# Fitting a nanobody to a charged, greasy and glycine-lined surface

The target is a bacterial DUF2190 family protein, and the binder is a nanobody. The site poses a mixed chemical problem. Target strands offer the charged residues Glu, Lys and Arg close to a greasy patch of Leu, Ala and Ile, while the surrounding loops are rich in small residues such as Gly, Ala, Ser and Thr. A binder has to pair charges, cover the greasy patch and follow a surface with few large side chains to hold.

Every structure and every effect described here is computed by a prediction model, not measured, and real binding may differ.

Target sequence: MKSFVQHGDTLTVVAPTAVGSGEGVLVGSIFGVAVTAAAGGANVPIKTTGVFNLAKTGSQEWNAGDLVYWDNANKRCTTVATGNALIGVAVAPVPDGAGDTIGRVRLNGAFGFPVAA

Starting binder sequence: EVQLLESGGGLVQPGGSLRLSCAASGRTDGIYIMAWFRQAPGKERELVSEINHRGGTNYADSVKGRFTISRDNSKNTLYLQMNSLKPEDTAVYYCNALILRGLDFYDYWGQGTLVTVSS

Folding the sequences together gives this model.
């Protein structure tokens, strides 16, 4: 197929700020998980598909199948859609405790879809 | 392999101030969020304040304007400045660190420091 370039599971983007390995990165509508650390302005490979443990807002119960959004201001996941970007789904439940700040997310492999108010 | 040691708790009168410290030691690379939680007798543990690796902060509504979280990266130390203390601030205060290592997150907790606000 002449139009095929690559699978797209990993993209190289310019890091908008310094990022750590395993950190969620949003560049425009592209969301992924950084494979390596990078300084702001440097190229960084990000995984756009797969299942990852990501930081999550506390005091928020998740059920498997819930839509998950990226809160770029706080650099973590939430089930609150407004003002955030849809990035995938929860694959396991998480309790609603204040200290329940890690969630498992399957990335949608698409763009981060911003949700207007 | 990350150890968190809180200090600065004690007895204080209403309206007083305290500064809590949390020294982090061991493998402290990859700190993503550091936070203060508290647990009063008979209550569930609650988030008091947090600071992320980019310096962004959040506060519980009950402490906003009275408490200030900060971090000294050169000392790997988290602080909580508590002003205008009230009896309802009485609790054991816990330091928490969420660490991103590789592609996984790990959380660590201190043993807590008691803050008592009473006449």

Residues are numbered sequentially along each chain as shown, not by an antibody scheme. Each mutant is compared with the reference, meaning the best design so far, and takes its place only if it is predicted to bind better.

## The second loop: positions 50, 52 and 53

The first mutant carries the replacement glutamate 50 to aspartate. In the reference, binder Glu50 forms a salt bridge with target Arg76. For this variant, binding to the target probably persists unchanged, so the reference stays. Asp50 still forms the salt bridge with Arg76. The likely reason is that both side chains carry the same negative charge, although aspartate is shorter.

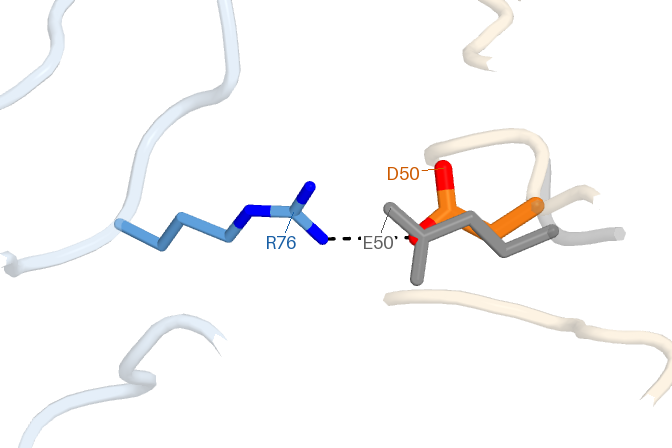
Glutamate 50 to aspartate beside target Arg76, with the old side chain in gray, the new one in orange and the target in blue. In every panel, a dashed line is a polar contact in that particular model; some don't hold up in repeat predictions, and the text doesn't count them.

The next mutant combines histidine 53 to tyrosine with aspartate 107 to proline. His53 hydrogen-bonds to target Glu23, while Asp107, in the third loop, only grazes Gly99. The affinity conferred by this pair is predicted to trail that of the reference, which is kept. The model cannot place either new side chain with confidence, so the contacts offer no explanation, and the loss cannot be assigned to one replacement.

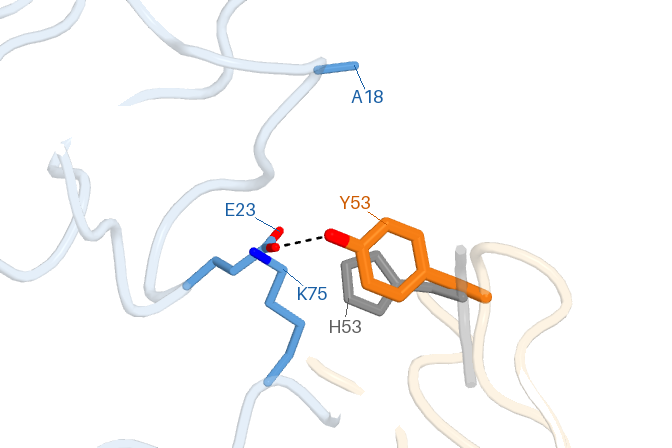
Histidine 53 to tyrosine, drawn with target residues Ala18, Glu23 and Lys75.

Asparagine 52 to aspartate comes next. Asn52 lies near target Ala73 and Asn74 but makes only slight contact with them. As a variant of the reference, this mutant is predicted to be a weaker binder, and the reference is unchanged. The position of Asp52 is uncertain, so the contacts do not show why.

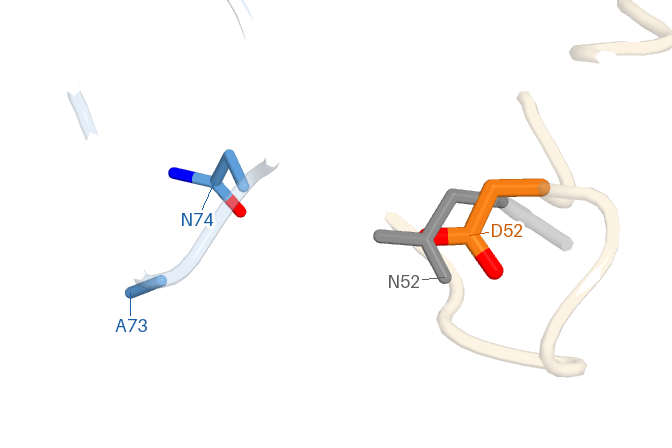
Asparagine 52 to aspartate, drawn with target residues Ala73 and Asn74.

## The third loop: positions 102, 105 and 107, with position 54

Here glycine 102 becomes aspartate. Gly102 sits in the third loop and lightly touches target Ser21 and Gly22. In silico, the variant's affinity improves greatly over the reference, and this mutant becomes the new reference. Asp102 itself settles on no target residue, but its neighbor Leu103 now packs against Gly22. Replacing flexible glycine may steady the loop, an indirect effect; the contacts alone do not account for so large a gain.

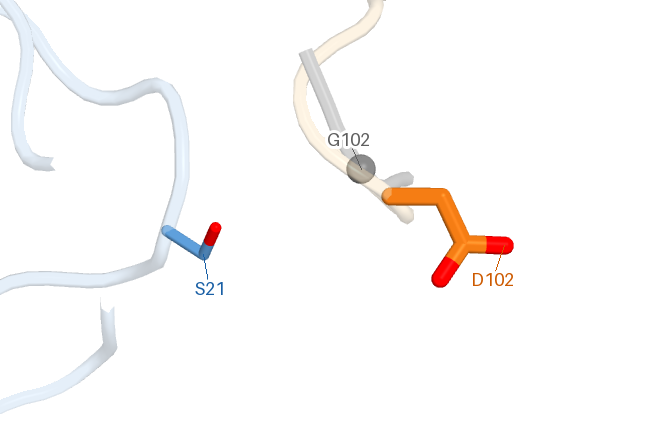
Glycine 102 to aspartate, drawn with target Ser21.

The next replacement is phenylalanine 105 to methionine. Phe105 covers target Asn53, Leu54, Ala55 and Ile102. If you make this change in the binder, predicted binding stays put, and so does the reference. Met105 covers the same residues. Around it, Leu98 gains Ala55 and Asp107 gains Ile102, while Leu103 gives up Ser21 and Gly22. A plausible reading is that a large, greasy side chain serves here with or without an aromatic ring.

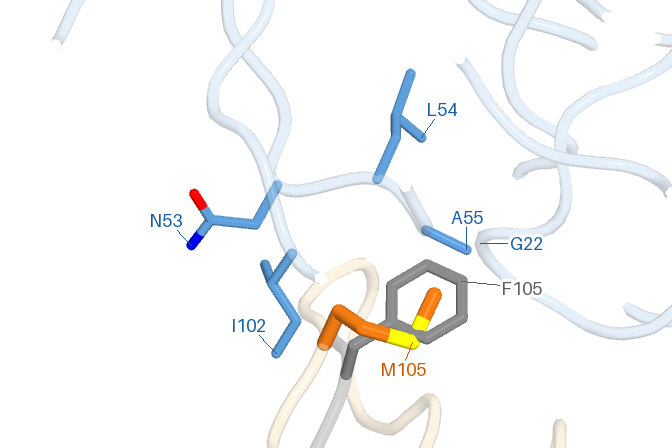
Phenylalanine 105 to methionine, drawn with target residues Gly22, Asn53, Leu54, Ala55 and Ile102.

A triple mutant follows: arginine 54 to glutamine, phenylalanine 105 to leucine and aspartate 107 to serine. Arg54 hydrogen-bonds to target Thr17 and the backbone of Ala18, and packs against Thr17 and Lys75. Phe105 covers the greasy patch, and Asp107 skims Gly99 and Ile102. Together, the three replacements are predicted to strengthen binding to the target, and this mutant becomes the reference. Gln54 keeps the hydrogen bonds but not the packing, Leu105 keeps Leu54, Ala55 and Ile102, and Ser107 still skims Ile102. Leu103 loses Gly22. Removing a positive charge from near Lys75 may help, but no single replacement can be credited.

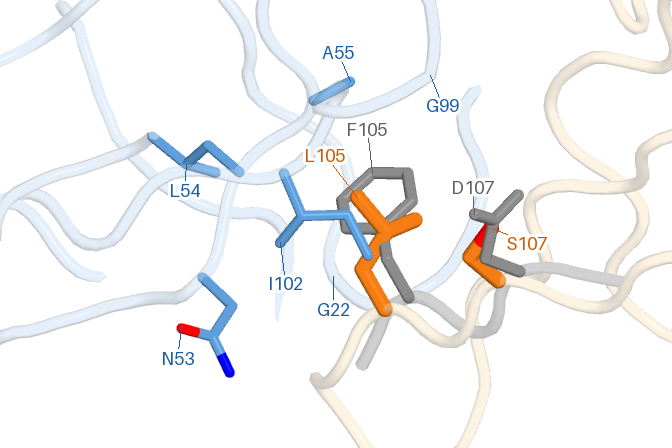
Phenylalanine 105 to leucine and aspartate 107 to serine, drawn with target residues Gly22, Asn53, Leu54, Ala55, Gly99 and Ile102.

## The edge of the second loop and the leucines of the third

Asparagine 58 to tyrosine tests the edge of the second loop, where Asn58 hydrogen-bonds to target Asn74. For this variant, binding to the target probably deteriorates, and the reference stands. Tyr58 finds no lasting contact, and the hydrogen bond disappears. Tyrosine is much bulkier than asparagine, which may be why it does not settle here.

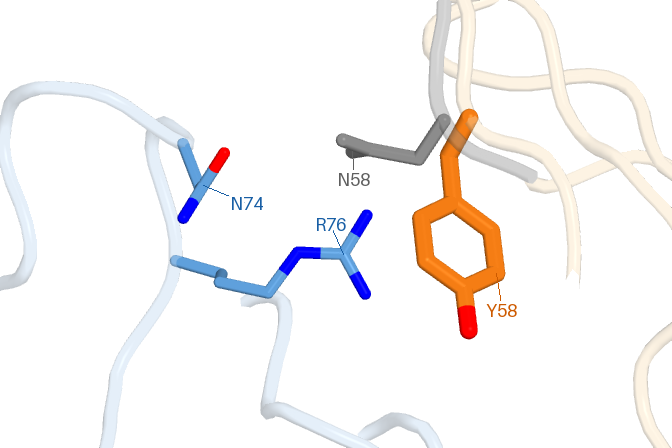
Asparagine 58 to tyrosine, drawn with target residues Asn74 and Arg76.

Next, leucine 100 becomes proline. Leu100 packs against target Gly22 and Glu23. The affinity conferred by this replacement is predicted to equal that of the reference, which is retained. Pro100 packs against the same residues. Nearby, Tyr32 gains packing on Lys75, His53 gains a hydrogen bond to the backbone of Ala18 as Gln54 loses its own, and the Arg101 backbone bonds to that of Ser21. Proline is still nonpolar, which probably suffices for this contact.

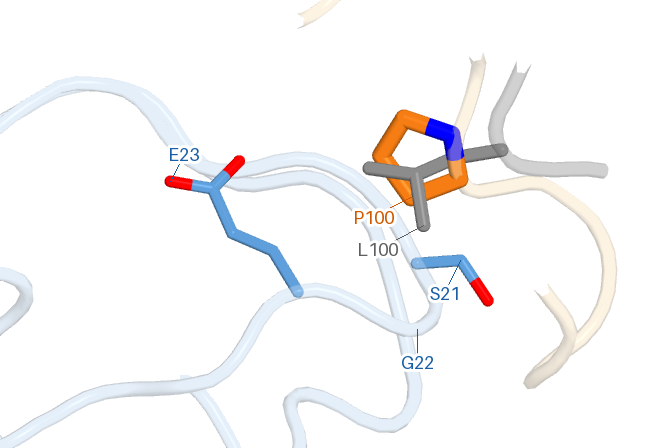
Leucine 100 to proline, drawn with target residues Ser21, Gly22 and Glu23.

Leucine 98 to proline is the next mutant. Leu98 packs against target Ile102. As a variant of the reference, it is predicted to be a far weaker binder, so nothing is carried forward. The model has no confident placement for Pro98. Proline is smaller and more rigid than leucine, so it may both fill the contact poorly and disturb the loop.

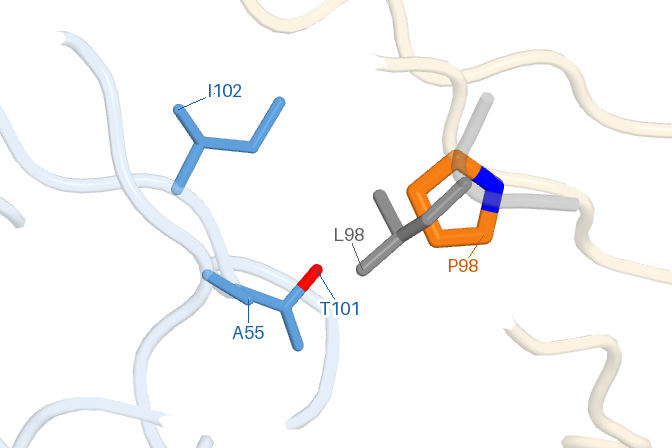
Leucine 98 to proline, laid onto the earlier design's pose, with target residues Ala55, Thr101 and Ile102.

The neighboring test is leucine 103 to valine. Leu103 packs against target Ser21 and Val35. In silico, the variant's affinity is on par with the reference, which remains in place. Val103 packs instead against the target's Gly22 and Phe52, and Leu100 picks up Ser21. Both side chains are greasy, which may be what matters most here.

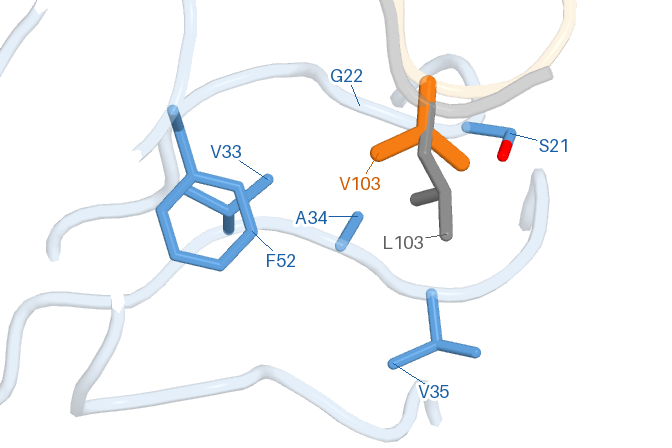
Leucine 103 to valine, drawn with target residues Ser21, Gly22, Val33, Ala34, Val35 and Phe52.

## The charged side of the site: positions 50, 52 and 54

This mutant pairs glutamate 50 to arginine with glutamine 54 to tyrosine. Glu50 holds the salt bridge with target Arg76, and Gln54 hydrogen-bonds to Thr17 and the backbone of Ala18. If you make both changes in this binder, predicted binding goes down sharply; the reference is kept. Neither new side chain is placed with confidence. Arginine would bring a positive charge toward Arg76, a likely problem, but the share due to Tyr54 is unknown.

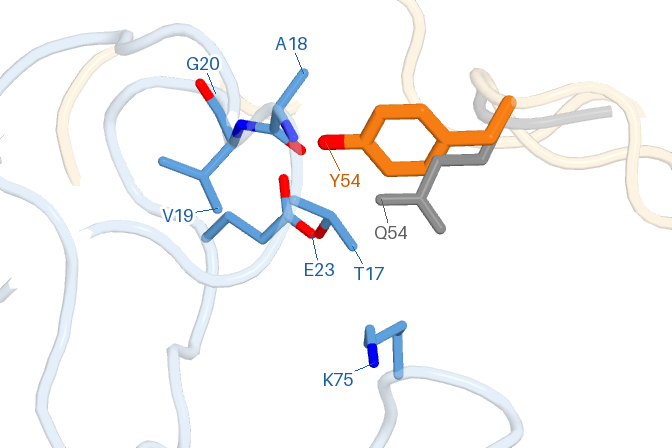
Glutamine 54 to tyrosine, laid onto the earlier design's pose, with target residues Thr17, Ala18, Val19, Gly20, Glu23 and Lys75.

Two acids come next: glutamate 50 to aspartate together with asparagine 52 to aspartate. Glu50 pairs with target Arg76, while Asn52 has no lasting contact. The double replacement is predicted to strengthen binding to the target, and it becomes the new reference. Asp50 keeps its salt bridge, and Asp52 packs against Lys75 and forms a salt bridge with it. His53 now packs on Glu23, and Gln54 on Lys75. The added charge pair is a plausible reason. Yet neither replacement helped alone in the earlier references, so the gain may depend on the pairing or on the changed background.

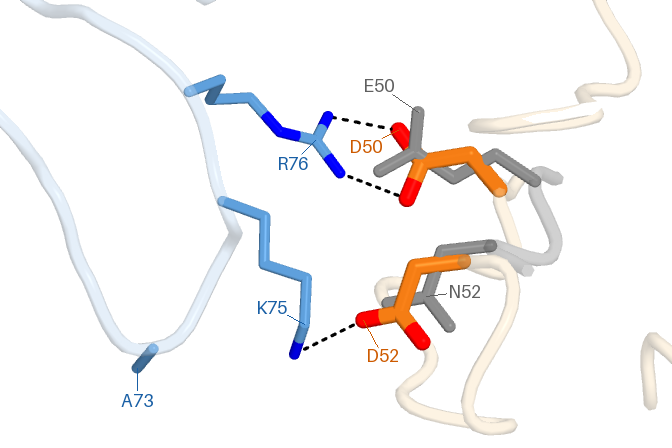
Glutamate 50 to aspartate and asparagine 52 to aspartate, drawn with target residues Ala73, Lys75 and Arg76.

The following mutant returns aspartate 50 to glutamate and changes leucine 103 to glycine. Asp50 bridges to target Arg76, and Leu103 packs against Val35. For this variant, binding to the target probably deteriorates badly, and the reference stays. The whole pose shifts. Glu50 and Gly103 hold no steady contacts, Asp52 loses Lys75, and His53 no longer packs on Glu23. Glycine has no side chain with which to replace leucine's greasy contact, a likely contributor, though the two changes are not separated.

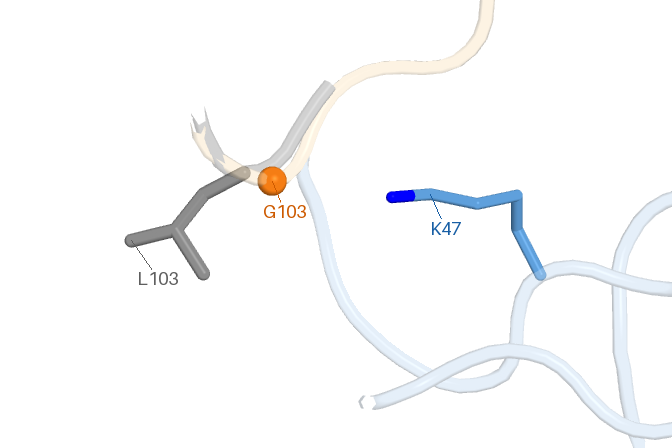
Leucine 103 to glycine near target Lys47, with the old binder laid onto the new pose.

Now aspartate 52 returns to asparagine while glutamine 54 becomes glutamate. Asp52 pairs with and packs on target Lys75; Gln54 also packs there and hydrogen-bonds to the backbone of Ala18. The affinity conferred by this pair is predicted to trail that of the reference, which is unchanged. Asn52 merely skims Ala73, Asn74 and Lys75. Glu54 bonds to and packs on Thr17 but sits near Glu23, and Asp104 gains packing on Asn53. Losing one charge pair and bringing like charges together probably both cost something.

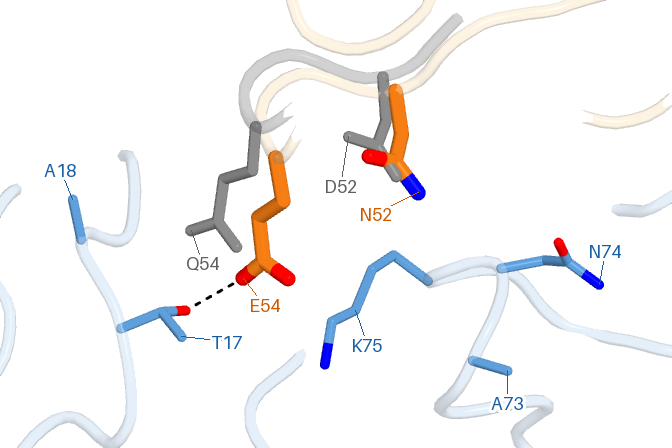
Glutamine 54 to glutamate and aspartate 52 to asparagine, drawn with target residues Thr17, Ala18, Ala73, Asn74 and Lys75.

## Greasy and polar anchors: positions 98, 105 and 53

Leucine 98 to arginine revisits the contact with target Ile102. As a variant of the reference, this mutant is predicted to be a far weaker binder, and the reference holds. Arg98 has no confident placement. A long, charged side chain is probably a poor substitute for leucine against greasy Ile102.

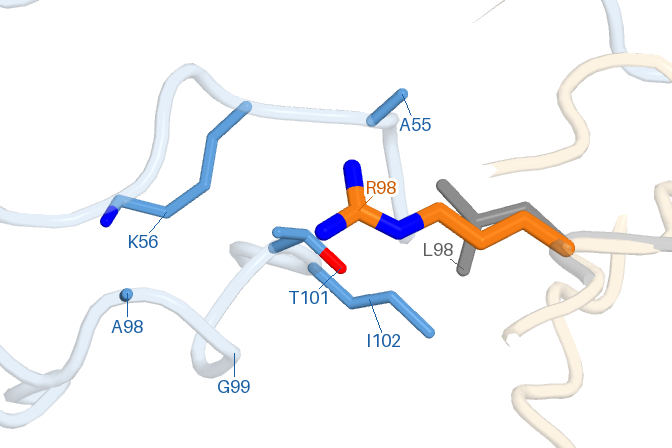
Leucine 98 to arginine, laid onto the earlier design's pose, with target residues Ala55, Lys56, Ala98, Gly99, Thr101 and Ile102.

The next mutant joins aspartate 52 to asparagine with leucine 105 to phenylalanine. Asp52 pairs with target Lys75, and Leu105 covers Leu54, Ala55 and Ile102. In silico, the variant's affinity declines relative to the reference, which is retained. Phe105 adds Asn53 to its contacts and Leu98 gains Ala55, but Asn52 only skims its surroundings. Gln54 loses Lys75, Asn58 its bond to Asn74, and Leu100 its packing on Gly20. The lost salt bridge is a likely cause, though the effect of Phe105 is not isolated.

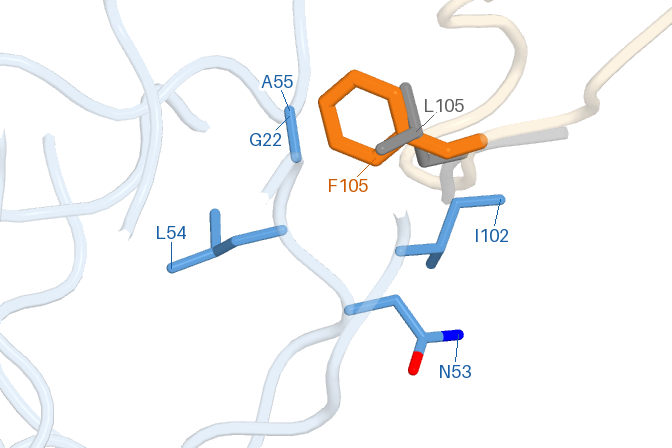
Leucine 105 to phenylalanine, drawn with target residues Gly22, Asn53, Leu54, Ala55 and Ile102.

Finally, histidine 53 becomes leucine. His53 hydrogen-bonds to target Glu23 and packs against it. If you make this replacement in the binder, predicted binding goes down, so the reference remains. Leu53 makes no steady contact, and Asp52 and Gln54 stop packing on Lys75. Leucine's side chain cannot hydrogen-bond to Glu23, which probably explains part of the loss.

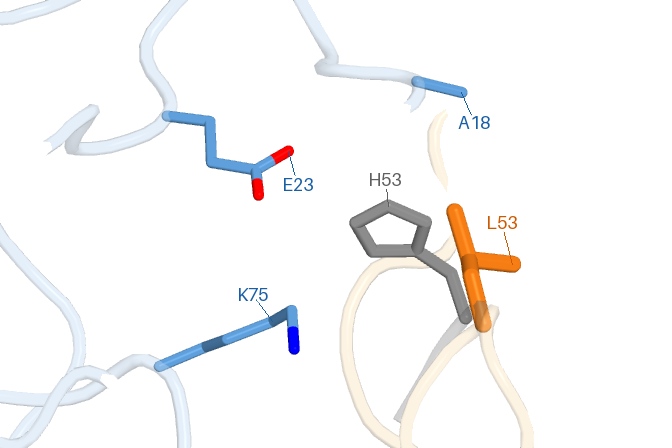
Histidine 53 to leucine, drawn with target residues Ala18, Glu23 and Lys75.

## The resulting design and what the target wants

The overall best is the mutant that brought in Asp50 and Asp52 together. It also carries Gln54, Asp102, Leu105 and Ser107, and is predicted to bind far better than the starting design.

Final binder sequence: EVQLLESGGGLVQPGGSLRLSCAASGRTDGIYIMAWFRQAPGKERELVSDIDHQGGTNYADSVKGRFTISRDNSKNTLYLQMNSLKPEDTAVYYCNALILRDLDLYSYWGQGTLVTVSS

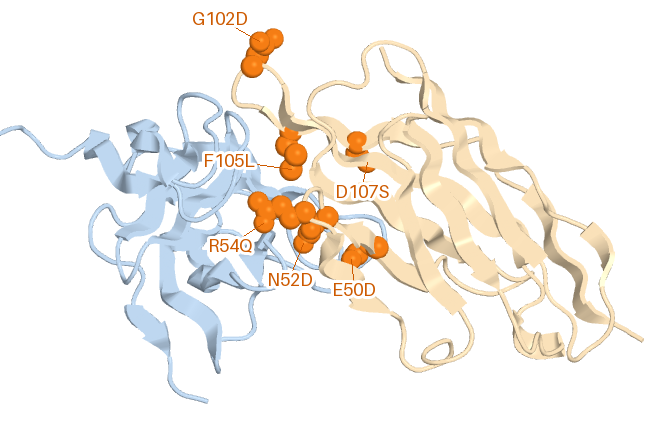
The whole final complex, with the target in pale blue, the binder in pale orange and the side chains that differ from the start as orange spheres.

The predictions favor a binder that answers the target's charges on one side and covers its greasy patch on the other. At position 50 they favor an acid facing Arg76; arginine there is best avoided, although it was tried only alongside Tyr54. At 52, an acid facing Lys75 looks useful in the company of Asp50, but not in the starting background. Position 53 favors histidine, which reaches Glu23, over leucine and probably over tyrosine. Position 54 seems to suit neutral, polar glutamine, though every change there came with others. Position 58 favors asparagine over bulky tyrosine.

In the third loop, position 98 wants leucine against Ile102, and neither proline nor arginine replaces it. Position 100 accepts leucine or proline. Position 103 accepts leucine or valine, while glycine is a risk. Position 105 wants a greasy side chain over Leu54, Ala55 and Ile102, with no clear ranking among phenylalanine, methionine and leucine. Aspartate at 102 brings a large predicted gain that its contacts do not explain, so it is a result to keep rather than a rule to generalize.